# Reading an antibody interface with YunG

The target is YunG, from Bacillales.

Target sequence: MYDQILNILTASWSRKTSTKWTEECPAKGQCGVTALVIQDVCGGDILKTKTGTSWHFYNRIDGEIYDFTSGQFSEPIVYQHIPSSRSEAFSDTNENQYGYLTRAFRKNMETEREKHL

Starting antibody Fv, with heavy (HC) and light (LC) chains each numbered sequentially: VH: QVQLVQSGAEVKKPGSSVKVSCKASGGTLRIYQFSWVRQAPGQGLEYLGYIESYDGTTRYNQKFKGRVTITADKSTSTAYMELSSLRSEDTAVYYCARVELDLGKNDFYIYWGQGTMVTVSS VL: DVVMTQSPLSLPVTLGQPASISCRSSQSLVDSNGNTYLYWFQQRPGQSPRRLIYKVSNRASGVPDRFSGSGSGTDFTLKISRVEAEDVGVYYCMQGEEFPLTFGQGTKLEIK

Folding the sequences together gives this model.
Amino acid sequence: MYDQILNILTASWSRKTSTKWTEECPAKGQCGVTALVIQDVCGGDILKTKTGTSWHFYNRIDGEIYDFTSGQFSEPIVYQHIPSSRSEAFSDTNENQYGYLTRAFRKNMETEREKHL
Amino acid sequence: QVQLVQSGAEVKKPGSSVKVSCKASGGTLRIYQFSWVRQAPGQGLEYLGYIESYDGTTRYNQKFKGRVTITADKSTSTAYMELSSLRSEDTAVYYCARVELDLGKNDFYIYWGQGTMVTVSS
Amino acid sequence: DVVMTQSPLSLPVTLGQPASISCRSSQSLVDSNGNTYLYWFQQRPGQSPRRLIYKVSNRASGVPDRFSGSGSGTDFTLKISRVEAEDVGVYYCMQGEEFPLTFGQGTKLEIK
Repeated sequence: MYDQILNILTASWSRKTSTKWTEECPAKGQCGVTALVIQDVCGGDILKTKTGTSWHFYNRIDGEIYDFTSGQFSEPIVYQHIPSSRSEAFSDTNENQYGYLTRAFRKNMETEREKHL
Repeated sequence: QVQLVQSGAEVKKPGSSVKVSCKASGGTLRIYQFSWVRQAPGQGLEYLGYIESYDGTTRYNQKFKGRVTITADKSTSTAYMELSSLRSEDTAVYYCARVELDLGKNDFYIYWGQGTMVTVSS
Repeated sequence: DVVMTQSPLSLPVTLGQPASISCRSSQSLVDSNGNTYLYWFQQRPGQSPRRLIYKVSNRASGVPDRFSGSGSGTDFTLKISRVEAEDVGVYYCMQGEEFPLTFGQGTKLEIK
């Protein structure tokens, strides 16, 4: 089952939003930048959990948990729901990647939303 | 649940302007559009345009470009549609609709206001 | 703009009988991803429009299963398997493929 946001994100992710992007795994390396953009658009909190030796960022919106970049993992991960911040998530990305994803996601979301009434 | 309440009926003279409000209550999602549609008496539906909630981007049906302005006030959760240079053929019920992203589904939620009758007569 | 043509424009029906409404678009409503942006709306007397069907055949939340949509490309159909008194109103198809959104002329469903 495809979520509307995940479909739009998949169309918005590129090598310009993560150097690890591939057509086969478009979510690869996208978790910090995606958590930031989703918070910009949907509000809510940024959460983190430990995956191996690094942090994985995701979102809590209206009390519900959303991990739009979970597709980068081959096995289910354990979610600790540790509170995080924009500053921590931003350490996982940069201004160019964040700016590009922001613009691409907003354009793609607007294009899809305007087709509905 | 989101509820949309529009401002009351208006009677206007040709050449004037009308501004219809649409206030949302309930619901807290930040991803939505306010769209405006009108319906002349005994006629079908006609789309005017929209405003995006998160960045204020607007897009108008070219038929109305130059006469329609759609705005929003995030602090009051209210959208506005202003139609200028009114003519008798602008007599219609004006509806707002709110298009919200459904985070759990491959669809959007659609909520409609009750409609606002705008009558343009000499 | 995409032209949406409905047939019939007036549809008198006996309670409990089926009803069928046709909608044709002036161009394909299928996007490059295979989505088909065809919608059906109901407007009861004195009420705002209500979305019944999205993307050809999907019932919106709270819509009874006696309503069904079908079709492809440019030809679409809304069916009501057993018309009830509460189904009186005007039905519109709408396309979402090309901005601006456009509606059919409407089909007025009445009980004989």

All structures and binding outcomes here are computational predictions, not measurements.

## 1. HC 35 and LC 97

What happens with S to W at HC position 35, in CDR-H1, plus E to Y at LC position 97, in CDR-L3?

Prediction: The mutant ranks far worse than the start. HC S35 only grazes target L117, while LC E97 forms a salt bridge with target K115. The mutant cannot be placed reliably, so crowding and lost charge pairing are both only possible explanations.

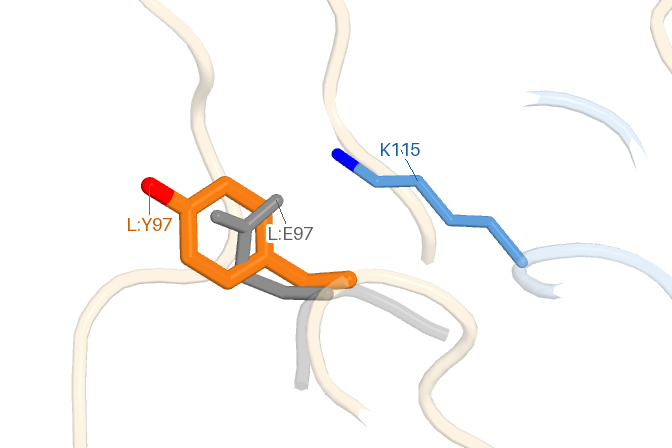
E to Y at LC position 97, overlaid on the earlier pose, with the old side chain gray, the new orange and target K115 blue. These views use one predicted model apiece and draw its polar contacts as dashes; the text follows the consensus of the predictions, so the two can differ.

## 2. HC 110

How does I to D at HC position 110, in CDR-H3, fare?

Prediction: Predicted binding is greatly reduced. Isoleucine rests against target L117, whereas the aspartate mutant finds no dependable arrangement. A charge probably suits this hydrophobic neighbour poorly.

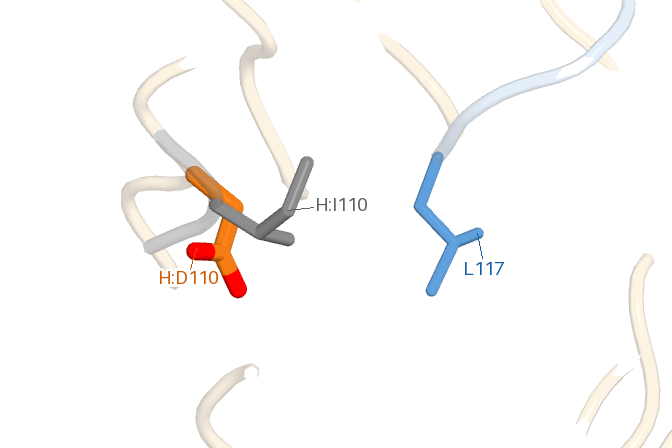
I to D at HC position 110, beside target L117.

## 3. HC 103

What about L to R at HC position 103, also in CDR-H3?

Prediction: The ranking is about the same, so leucine stays. Leucine lies against target I5, I61 and Y66. Arginine keeps I61, hydrogen-bonds to the C42 backbone and pairs with D62, apparently balancing lost packing with polar contacts.

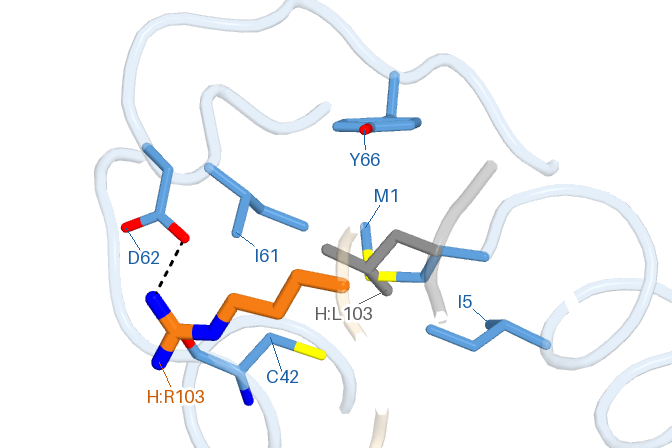
L to R at HC position 103, among target I5, C42, I61, D62 and Y66.

## 4. HC 107

What follows from D to I at HC position 107, in CDR-H3?

Prediction: This is expected to be a weaker binder. Aspartate only brushes target Q4 and H116, and isoleucine makes no lasting contact, so direct interactions explain little. HC L101 loses target M109, suggesting a shift in the loop.

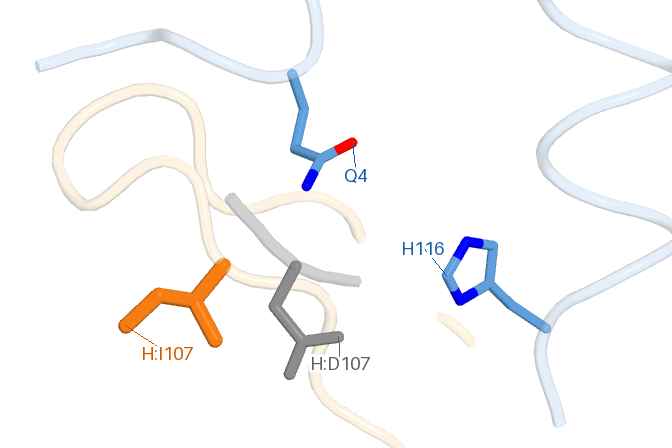
D to I at HC position 107, near target Q4 and H116.

## 5. HC 33 and LC 97

Where does Q to Y at HC position 33, in CDR-H1, rank alongside E to Q at LC position 97?

Prediction: The pair ranks worse, leaving the start as the running best. HC Y33 still touches target R113 and adds a hydrogen bond to its backbone. LC Q97 trades the salt bridge with target K115 for hydrogen bonds, and LC Y37 loses its hydrogen bond to target E112. The missing charge may matter, but neither mutation is isolated.

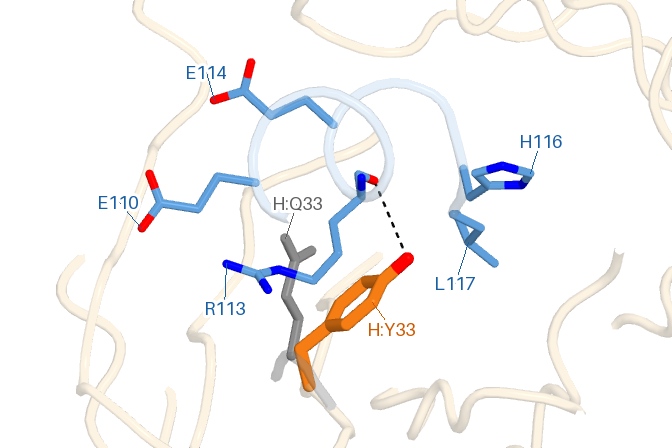
Q to Y at HC position 33, with target E110, R113, E114, H116 and L117.

## 6. HC 104

What does G to K at HC position 104, in CDR-H3, do?

Prediction: It is predicted to strengthen binding, and this mutant becomes the running best. Glycine has no consistent partner, while lysine reaches target E64 and forms a salt bridge, the likely source of the gain. The HC D107 backbone also picks up a hydrogen bond to target Q4.

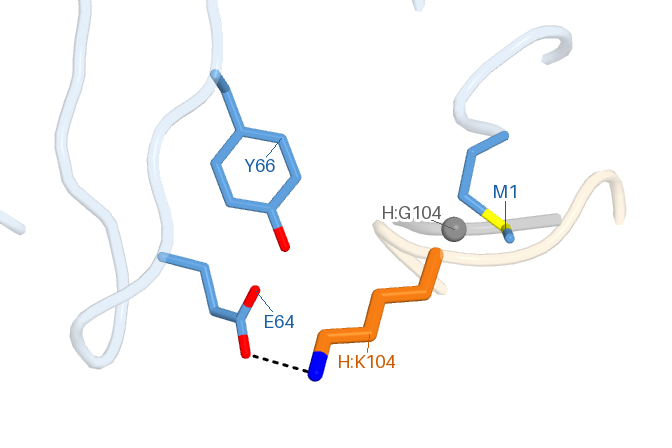
G to K at HC position 104, with target M1, E64 and Y66.

## 7. HC 31

How does I to D at HC position 31, in CDR-H1, compare?

Prediction: Predicted binding is improved, and the mutation is carried forward. Like isoleucine, aspartate touches target V41, but it adds a backbone-to-backbone hydrogen bond there and a salt bridge with target R106. Having a positive partner plausibly distinguishes this from the same substitution at HC 110.

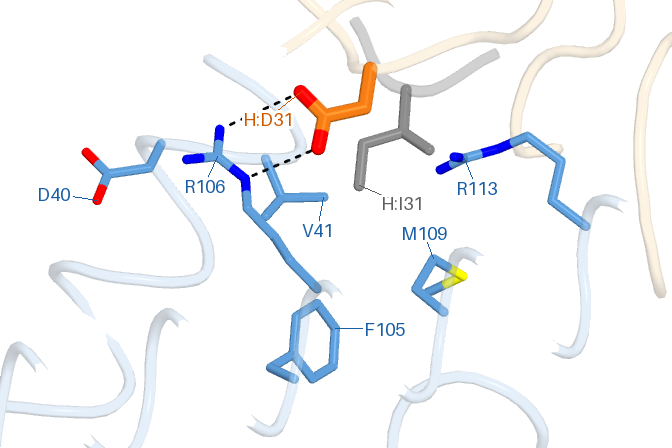
I to D at HC position 31, with target V41, R106 and M109.

## 8. HC 29 and HC 101

What comes of L to M at HC position 29, in CDR-H1, with L to P at HC position 101, in CDR-H3?

Prediction: The mutant ranks better, and both mutations join the running best. HC L29 scarcely reaches target V41, whereas methionine settles against target C42. Proline keeps leucine's contact with target M109 but gives up I5. HC R30 also gains target D40, and HC K104 gains target Y66. This comparison alone cannot divide the credit.

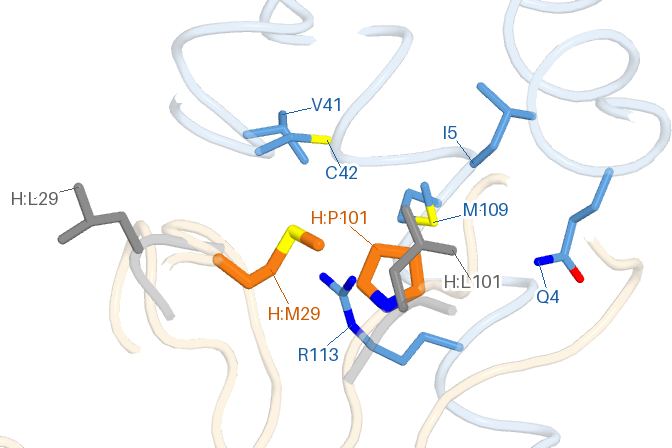
L to P at HC position 101 and L to M at HC position 29, with target I5, V41, C42 and M109.

## 9. HC 101 and HC 108

Within CDR-H3, what if P to L at HC position 101 accompanies F to W at HC position 108?

Prediction: The mutant is predicted to bind far worse. Leucine regains target I5. Tryptophan keeps phenylalanine's target partners, Q4, M109, E112, R113 and H116, and adds hydrogen bonds to Q4 and H116. Meanwhile CDR-H1 contacts rearrange: HC T28 loses target D62, HC M29 loses target C42, and HC R30 takes up both while releasing target Q39. Extra hydrogen bonds do not guarantee a better ranking.

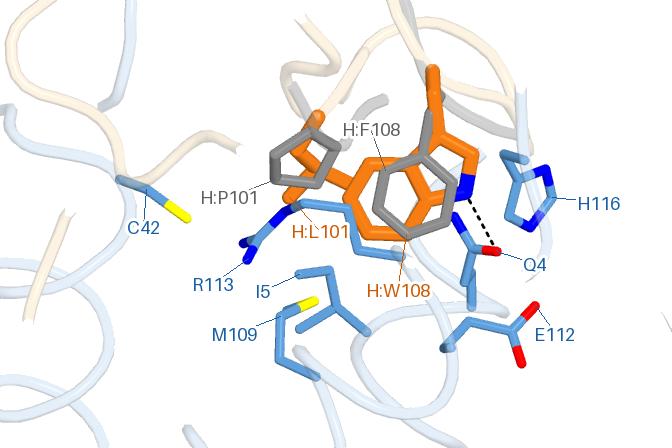
F to W at HC position 108 and P to L at HC position 101, with target Q4, I5, M109, E112, R113 and H116.

## 10. HC 101

And what does P to L at HC position 101 do alone?

Prediction: It is predicted to weaken binding, so proline stays. Leucine again touches target I5 as well as M109, and the same CDR-H1 rearrangement appears. Proline's rigid ring may hold a shape that suits the neighbouring loop. The drop is smaller than in mutant 9, implying that tryptophan carries its own cost there.

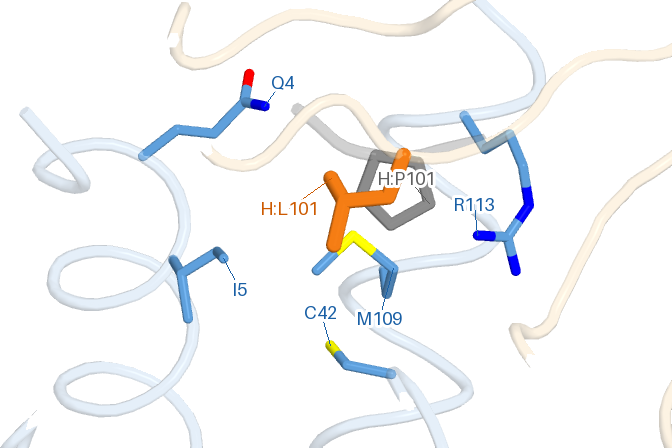
P to L at HC position 101, with target I5, C42 and M109.

## 11. HC 108

What is the effect of F to T at HC position 108?

Prediction: This is expected to be a much weaker binder. Of the broad target patch under phenylalanine, threonine keeps only H116, and LC Y37 also loses target E112. Threonine seems too small for a space where tryptophan may be too bulky.

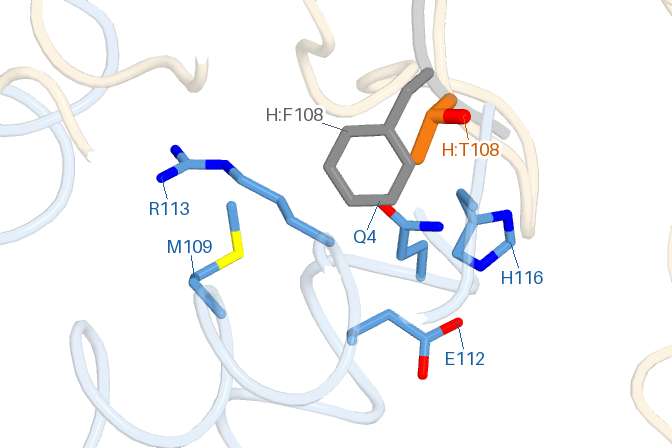
F to T at HC position 108, with target Q4, M109, E112, R113 and H116.

## 12. HC 31

How does the interface respond to D to E at HC position 31?

Prediction: Predicted binding is essentially unchanged, and aspartate is retained. Glutamate preserves the backbone hydrogen bond with target V41 and the salt bridge with R106. Charge appears to matter more than length.

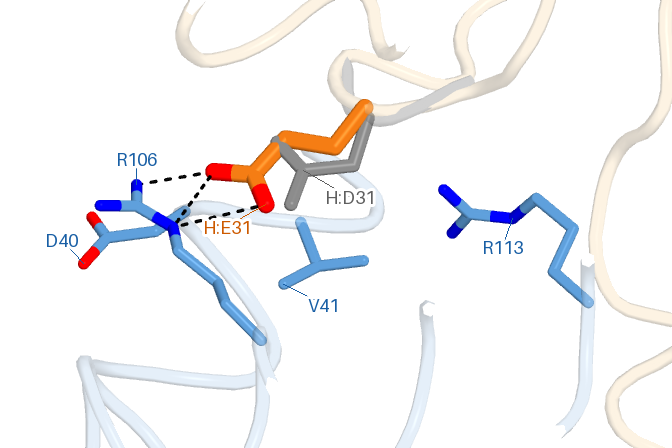
D to E at HC position 31, with target V41 and R106.

## 13. LC 94

Where does M to L at LC position 94, in CDR-L3, land?

Prediction: It ranks about level with the running best and is not kept. Either hydrophobic side chain sits against target L117. LC K55 gains target H116 while LC L101 loses target K115, changes that may offset each other.

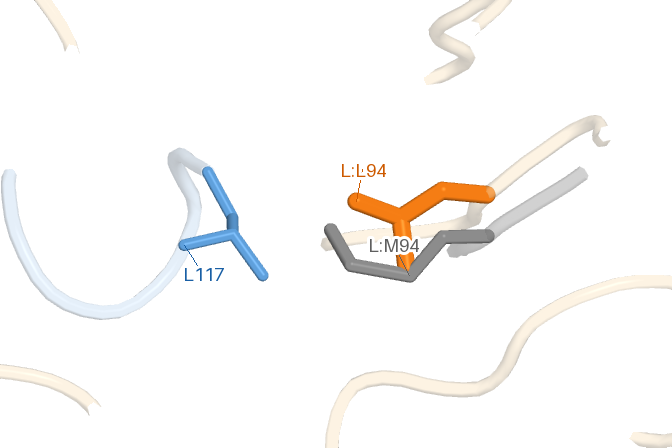
M to L at LC position 94, beside target L117.

## 14. HC 54

What happens with Y to W at HC position 54, in CDR-H2?

Prediction: The mutant is predicted to bind about as well, and tyrosine stays. Tyrosine lies against target R106 and hydrogen-bonds to its backbone and to E110. Tryptophan loses those bonds but spreads over R106 and K107, which may compensate.

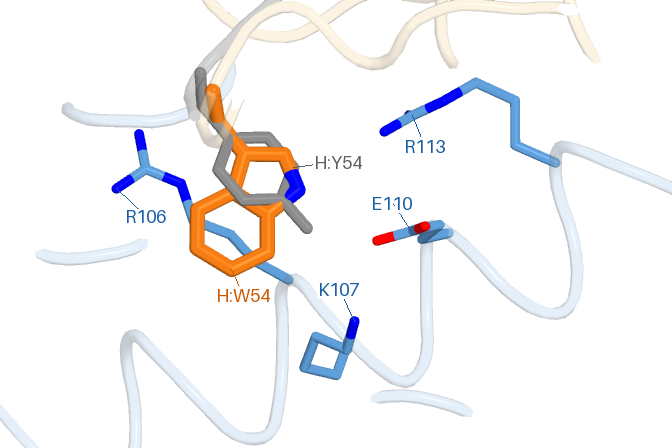
Y to W at HC position 54, with target R106, K107 and E110.

## 15. HC 29 and HC 57

What results from M to F at HC position 29 plus T to D at HC position 57, in CDR-H2?

Prediction: Predicted binding is reduced, and neither mutation is kept. Phenylalanine touches target C42 as methionine does. HC T57 only skims target E110, but aspartate puts a like charge beside it, and HC D55 is now close too. HC Y54 loses its hydrogen bond to that glutamate. Repulsion is a reasonable inference, though the mutations are not tested separately.

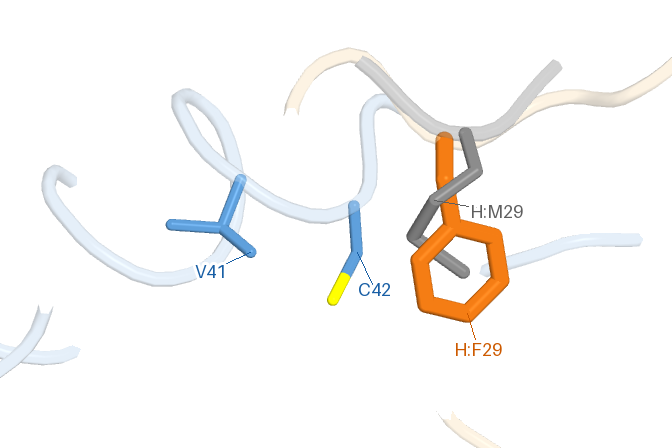
M to F at HC position 29, with target V41 and C42.

## What YunG wants from a binder

The overall best is mutant 8, which carries HC M29, D31, P101 and K104 and is predicted to bind far better than the start.

Its sequence: VH: QVQLVQSGAEVKKPGSSVKVSCKASGGTMRDYQFSWVRQAPGQGLEYLGYIESYDGTTRYNQKFKGRVTITADKSTSTAYMELSSLRSEDTAVYYCARVEPDLKKNDFYIYWGQGTMVTVSS VL: DVVMTQSPLSLPVTLGQPASISCRSSQSLVDSNGNTYLYWFQQRPGQSPRRLIYKVSNRASGVPDRFSGSGSGTDFTLKISRVEAEDVGVYYCMQGEEFPLTFGQGTKLEIK

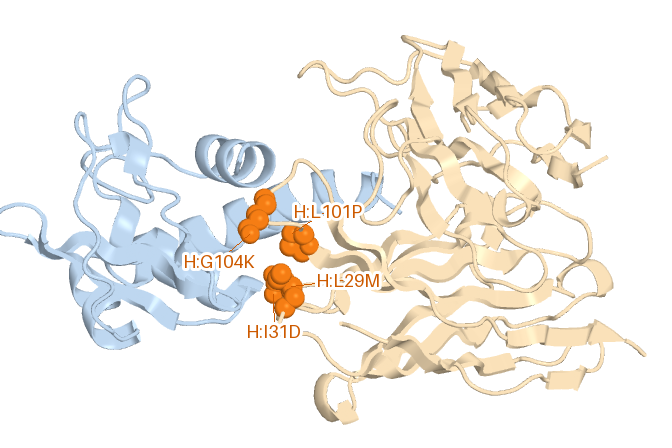
The final complex, with the target pale blue, the binder pale orange and side chains that differ from the start as orange spheres.

The predictions favor a hydrophobic grip on the target's last helix and tail. Phenylalanine at HC 108 spans target Q4 and the stretch from M109 to H116, and proline at HC 101 meets target M109. HC I110 surrounds target L117 together with HC Y47 and W112 and LC F41, M94 and L101.

Around this core, they favor complementary charges: an acid at HC 31 for target R106 and lysine at HC 104 for target E64. The best design also keeps salt bridges from HC E52, HC R59, LC K55 and LC E97 to target R113, E114, E112 and K115, respectively. There is latitude for leucine or arginine at HC 103, tyrosine or tryptophan at HC 54, and methionine or leucine at LC 94.

The predictions disfavor an acid at HC 110, a small side chain at HC 108 and isoleucine at HC 107. Less certainly, because the evidence comes from paired mutations, they argue against tryptophan at HC 35 or 108, removing the charge at LC 97, and adding another acid near target E110.